Scientist: The target is an Arm DNA-binding domain-containing protein from Weeksellaceae.

Target sequence: MTFQFFLSKNSGLQKNIHLRITDNQQNKIYNFRTDLVISEENWDKEKQRPCNIYLKKYKLLNAKLDRIKRKQQDILTIKKQVTKKFSDVKYHAK

Starting binder: QDEDKIFFLIQILATDESDRATRKKLRDLAKELARFASPEEIEVFRAIIRATLKLLGPDSSPEAAEALRAFEKILRKYEQRAREEERRRRRHH

Modelled complex:
């Protein structure tokens, strides 16, 4: 499972940050848009993070992106655990 | 397919960085997706939401928790509606 942050391609000075989640085992790709915005000039494509994170504005933005990633990883773990529990019950004989 | 969309909607609603207008739009989408989920799938997704609410805890925004609770309520409503429709068909109502 991989997590990628990237900027929208539409025109404008401020671009929304998108999260792409790729599940290679199921061959599924999911995208959602955050409300977080940054200019392309201040975005490091290789790190998928704001540049200049020593500045308070970008340090805070980077922390929000970290929180989003951790939260999404944890929710995926919850899905796996819950789905396994329901699958076990479903196969249980009456 | 629709199961995957419901799960990713849970992930989106748990995101703290959505504004109120976006959350309303996503809740309307949740109603459309819930119409097509089976009652068994709805039970699974409700369990995922409840576990996610425990995970969010005190570090999460009240808005994310409120959105997830609203989604769980939508799912519960559609599960109940599907059961009522099944009973109505059996009685030829």
């Amino acid at each position: 499972m991989t997590f990628q942050f990237f900027l929208s391609k539409n025109s404008g000075l401020q671009k929304n940050i998108h999260l792409r989640i790729t599940d290679n085992q199921q061959n599924k790709i999911y995208n959602f848009r955050t409300d977080l915005v940054i200019s392309e000039e201040n975005w490091d494509k290789e790190k998928q993070r704001p540049c200049n994170i020593y500045l308070k504005k970008y340090k805070l933005l980077n922390a929000k992106l970290d929180r989003i990633k951790r939260k999404q990883q944890d929710i995926l773990t919850i899905k796996k655990q819950v789905t396994k529990k329901f699958s076990d019950v479903k196969y249980h004989a009456k | 397919q629709d199961e995957d969309k419901i799960f990713f909607l849970i992930q989106i609603l748990a995101t703290d960085e959505s504004d109120r207008a976006t959350r309303k739009k996503l809740r309307d989408l949740a109603k459309e997706l819930a119409r097509f989920a089976s009652p068994e799938e709805i039970e699974v997704f409700r369990a995922i939401i409840r576990a996610t609410l425990k995970l969010l805890g005190p570090d999460s925004s009240p808005e994310a928790a409120e959105a997830l609770r609203a989604f769980e309520k939508i799912l519960r409503k559609y599960e109940q509606r599907a059961r009522e429709e099944e009973r109505r068909r059996r009685r030829h109502h």

Colleague: The structures and all effects on binding are presumably reasonable computed guesses, not measurements.

Scientist: What does p.Thr52His do to the binder?

Colleague: Predicted affinity falls. A small, branched side chain in helix 3 becomes a larger polar ring. Neither the starting design nor the mutant is placed reliably on the target, so contacts cannot explain the loss. The start remains the incumbent.

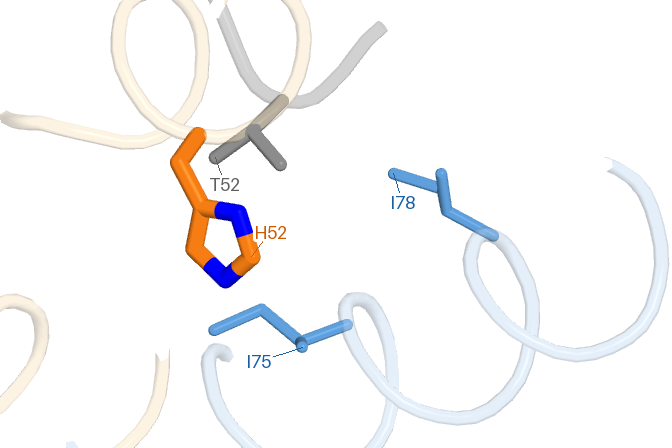
The edit p.Thr52His, with the old side chain in gray, the new one in orange, and target Ile75 and Ile78 in blue. These views use one predicted model apiece and draw its polar contacts as dashes; the text goes by what most predictions agree on, which may be fewer bonds.

Scientist: How about p.Asp4Glu + p.Phe7Ile, both in helix 1?

Colleague: The pair is predicted to impair binding. One edit lengthens an acidic side chain, and the other trades an aromatic ring for a smaller, branched hydrocarbon. The binder's placement stays uncertain, and neither edit is kept.

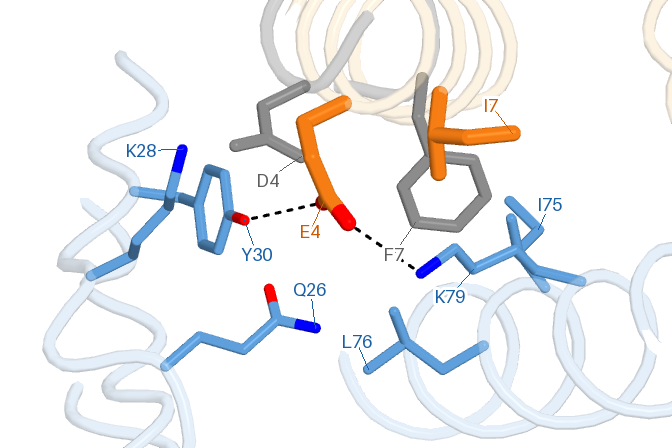
The edits p.Asp4Glu + p.Phe7Ile, with target residues including Tyr30, Ile75, Leu76 and Lys79.

Scientist: And p.Ala14Asn + p.Leu55Met?

Colleague: Predicted affinity falls here too. Helix 1 gains a polar amide in place of a methyl group, while helix 3 gets a more flexible hydrophobic side chain. There are no dependable contacts to compare, and either edit could be responsible.

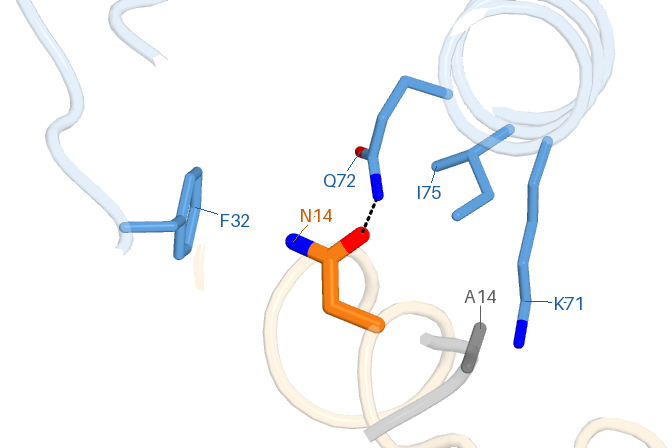
The edit p.Ala14Asn, with target Phe32, Lys71, Gln72 and Ile75.

Scientist: What happens with p.Asp4Ile + p.Phe7Glu?

Colleague: This mutant is predicted to impair binding. It moves a negative charge from binder position 4 to 7, and hydrophobic character the other way. Net charge is unchanged, so the location or shape of these groups may matter, though no trustworthy pose shows how.

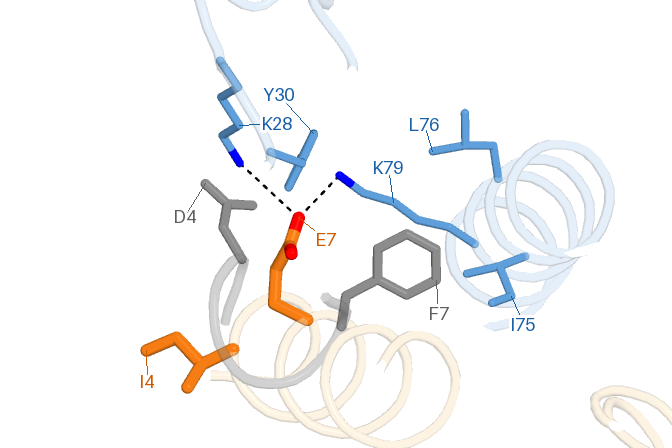
The edits p.Asp4Ile + p.Phe7Glu, with target Lys28, Tyr30, Ile75, Leu76 and Lys79.

Scientist: How does p.Phe8Glu + p.Glu17Asp fare?

Colleague: Its predicted affinity falls below the incumbent's. An aromatic residue in helix 1 turns acidic, and an acid in the following loop shortens. Losing the ring could remove packing surface, but the complex is too uncertain to confirm that.

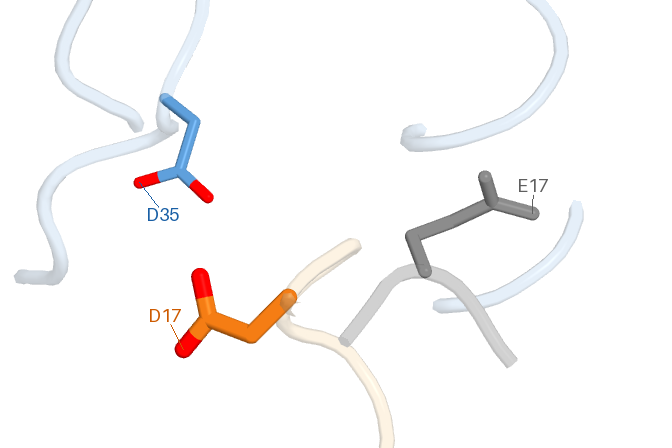
The edit p.Glu17Asp and target Asp35, with the old binder laid onto the new pose.

Scientist: What about p.Ile12Leu + p.Ile48Val?

Colleague: Together they are predicted to impair binding. Both sites stay hydrophobic: the branch point shifts in helix 1, and the helix 3 side chain loses a carbon. With no settled pose, the cost of these conservative edits goes unexplained.

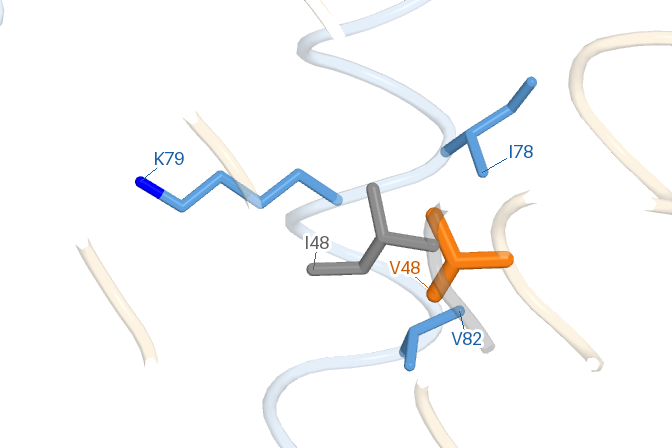
The edit p.Ile48Val, with target Ile78, Lys79 and Val82.

Scientist: And p.Phe7Leu on its own?

Colleague: Predicted affinity falls, and here the effect belongs to one edit. Leucine keeps this helix 1 position hydrophobic but lacks the broad, flat ring. I infer that size or shape matters, although the contacts remain unresolved.

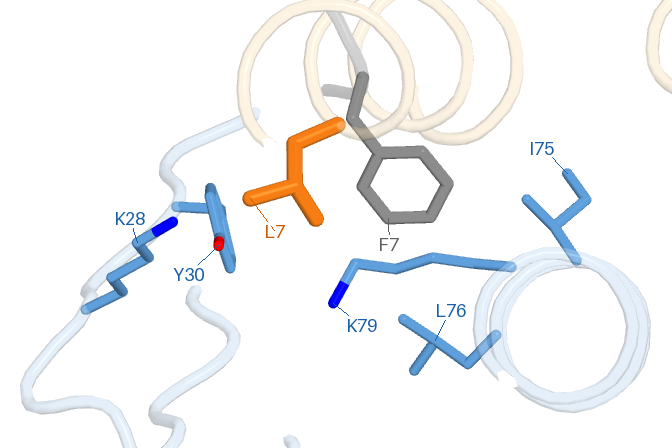
The edit p.Phe7Leu, with target Lys28, Tyr30, Ile75, Leu76 and Lys79.

Scientist: What comes of p.Val44Ala + p.Leu55Pro, both in helix 3?

Colleague: They are predicted to impair binding. Alanine offers less hydrophobic surface than valine, and proline lacks the backbone hydrogen that helices use for hydrogen bonding. Either might contribute, but there is no credible interface to inspect.

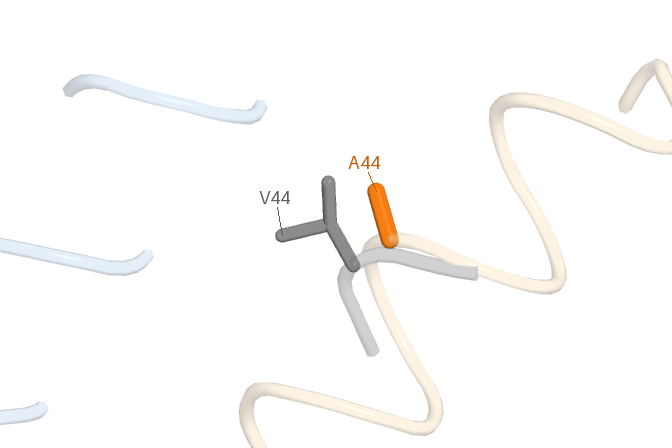
The edit p.Val44Ala, with the old binder laid onto the new pose and no target residue close enough to draw.

Scientist: Suppose the edits are p.Gln11Leu + p.Leu56Met.

Colleague: Then predicted affinity falls. Helix 1 loses an amide that can donate and accept hydrogen bonds, and a branched side chain in helix 3 becomes unbranched. The binder still has no clear position on the target, so the cause is open.

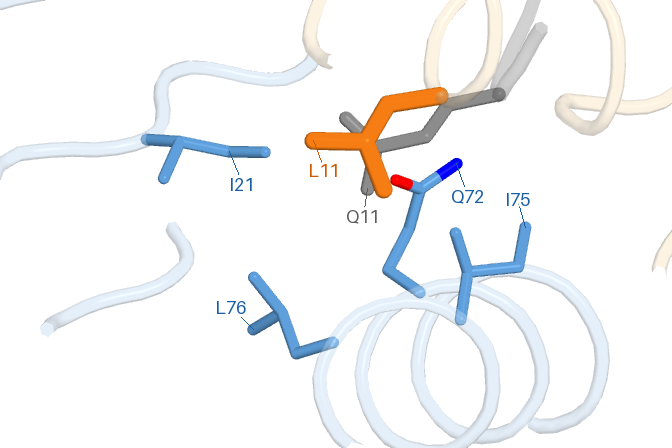
The edit p.Gln11Leu, with target Ile21, Gln72, Ile75 and Leu76.

Scientist: How does p.Phe7Ile + p.Ile48Ala compare?

Colleague: It is predicted to impair binding. Helices 1 and 3 both lose hydrophobic bulk, which might leave gaps in packing, though no reliable contacts support that reading.

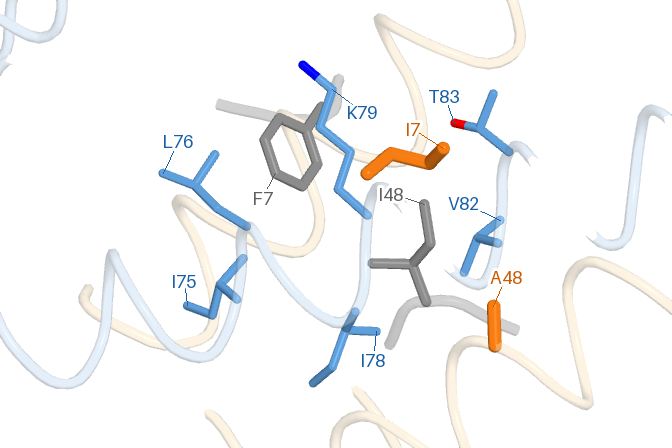
The edits p.Phe7Ile + p.Ile48Ala, with target residues including Ile75, Ile78, Lys79 and Val82.

Scientist: And p.Phe7Ile + p.Leu55Val?

Colleague: Again predicted affinity falls, with the placement unresolved. Both new residues branch close to the backbone, which helices tend to disfavor. Every mutant so far that replaces binder Phe7 fares worse, consistent with a useful role for its ring. The incumbent is still the starting design.

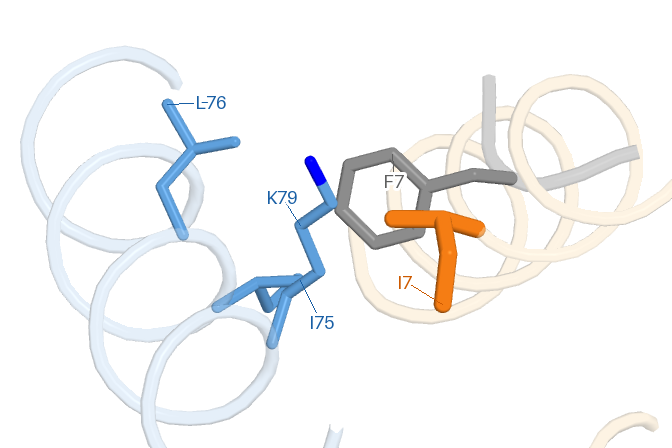
The edit p.Phe7Ile, with target Ile75, Leu76 and Lys79.

Scientist: What does p.Val44Ile + p.Leu55Ala give?

Colleague: Predicted affinity rises sharply, and the binder now takes a well-defined position. In helix 3, its Ile44 rests against target Phe86, while its Ala55 only grazes target Asp74 and Ile78. Isoleucine's extra carbon may help it reach the aromatic ring, and alanine may relieve crowding while suiting the helix. Neither edit appears alone, so the credit cannot be divided. Both carry forward in the new incumbent.

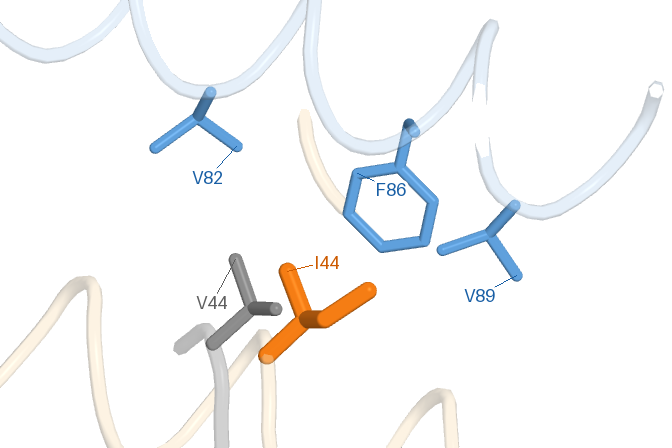
The edit p.Val44Ile and target Val82, Phe86 and Val89, with the old binder laid onto the new pose.

Scientist: On that background, what about p.Asp4Gln + p.Ser18Lys?

Colleague: Predicted affinity falls steeply. In the incumbent, Asp4 in helix 1 forms a salt bridge with target Lys79, and loop residue Ser18 brushes target Asp35. The mutant no longer has a dependable pose. Neutral glutamine cannot preserve the charge pair, a plausible cause, but the new lysine could also contribute. Both edits are dropped.

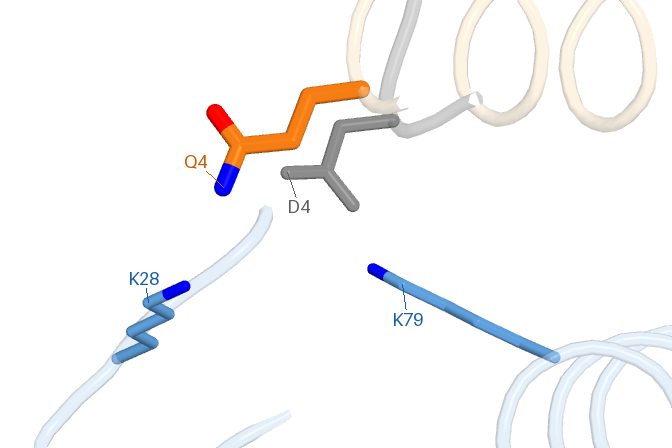
The edit p.Asp4Gln and target Lys28 and Lys79, with the mutant laid onto the earlier design's pose.

Scientist: What is the effect of p.Ile12Gln?

Colleague: It is predicted to improve binding. This helix 1 position lies against target Phe32 both before and after the edit. The new contacts are elsewhere: binder Asp16 meets target Thr34, and binder Asp59 gains a backbone hydrogen bond with target Arg67. Glutamine can lean on a ring while leaving its polar tip in water, and may let the binder settle a little differently. This mutant becomes the incumbent.

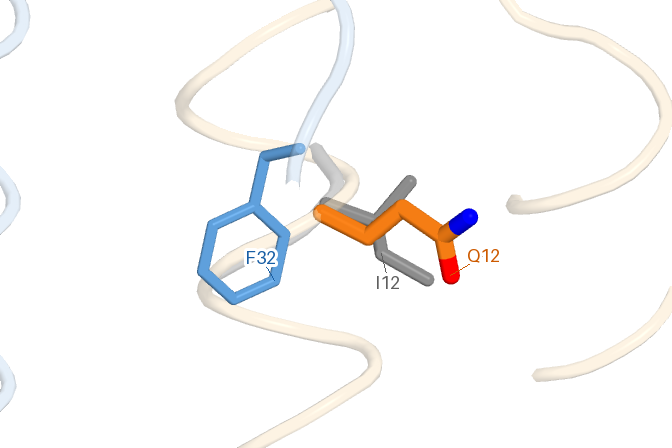
The edit p.Ile12Gln, with target Phe32.

Scientist: And p.Glu41Phe, in helix 3?

Colleague: That edit is predicted to impair binding severely. Phenylalanine contacts target Phe86, just as glutamate does, but distant contacts disappear. Binder Ala14 leaves target Lys71, binder Leu56 leaves target Ile75, and binder Asp59 loses its backbone hydrogen bond with target Arg67. Pairing aromatic rings can be favorable, yet here the bulk may tilt the binder and loosen the other end of the interface. The incumbent keeps Glu41.

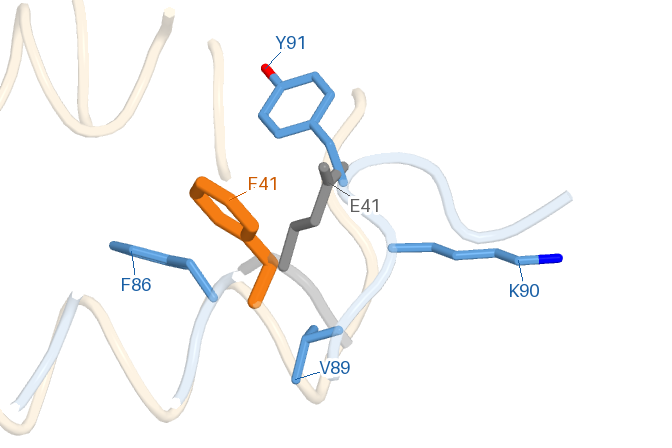
The edit p.Glu41Phe, with target Phe86, Val89, Lys90 and Tyr91.

Scientist: How about p.Ala55Val?

Colleague: Predicted affinity holds about level. Where alanine only skims target Asp74 and Ile78, valine fits against both, and binder Ile44 also reaches target Val89. The added packing may be offset by valine's poorer fit to a helix, or by covering part of a charged group. The incumbent retains Ala55.

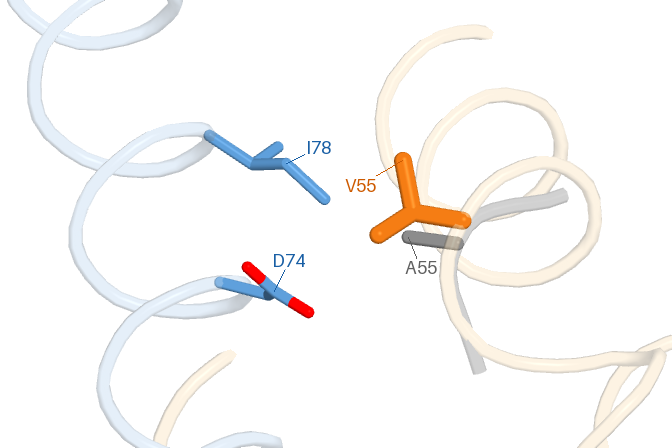
The edit p.Ala55Val, with target Asp74 and Ile78.

Scientist: Which design comes out best overall?

Colleague: The one carrying p.Ile12Gln + p.Val44Ile + p.Leu55Ala. Its predicted affinity is far above the start's, and its interface is modelled with confidence.

Final binder: QDEDKIFFLIQQLATDESDRATRKKLRDLAKELARFASPEEIEIFRAIIRATLKALGPDSSPEAAEALRAFEKILRKYEQRAREEERRRRRHH

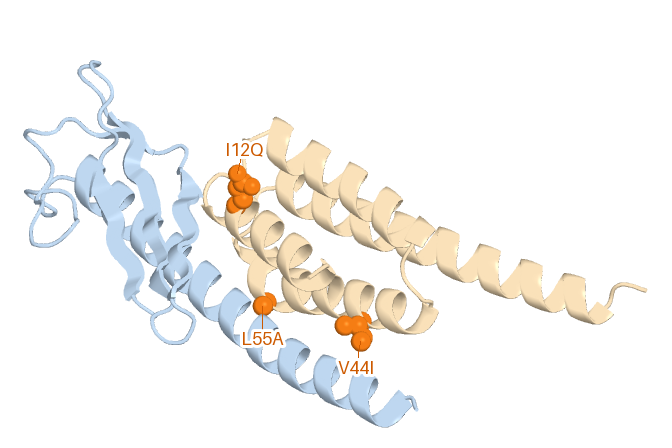
The whole final complex, with the target in pale blue, the binder in pale orange, and the side chains from p.Ile12Gln + p.Val44Ile + p.Leu55Ala as orange spheres.

Scientist: So what does this target want from a binder?

Colleague: The predictions favor hydrophobic coverage of the target's helical face. Binder Phe7 lies across target Ile75, Ile78, Lys79 and Val82, and its ring is preferred over leucine. Binder Ile10 and Leu56 also cover target Ile75, while binder Ala51, Ile48 and Ile44 meet target Ile78, Val82 and Phe86, respectively. On a target strand, Phe32 is contacted by binder Phe8, Gln11, Gln12 and Thr15, with glutamine favored over isoleucine at position 12.

Polar partners surround that packing in the model. Binder Gln11 and Thr15 hydrogen-bond to target Gln72, and binder Asp59 makes backbone hydrogen bonds with target Arg67 and Lys71. The binder's acidic Asp4, Asp16 and Glu17 form salt bridges with target Lys79, Arg33 and Lys71, respectively. Most of these roles rest on modelled contacts rather than isolated edits.

The predictions also favor a small residue at binder position 55, alanine or valine, together with Ile44. They argue against replacing binder Phe7, against phenylalanine at binder position 41 and, less directly, against neutralizing binder Asp4. Extra bulk does not ensure higher predicted affinity, especially when it costs contacts at the far end of the interface.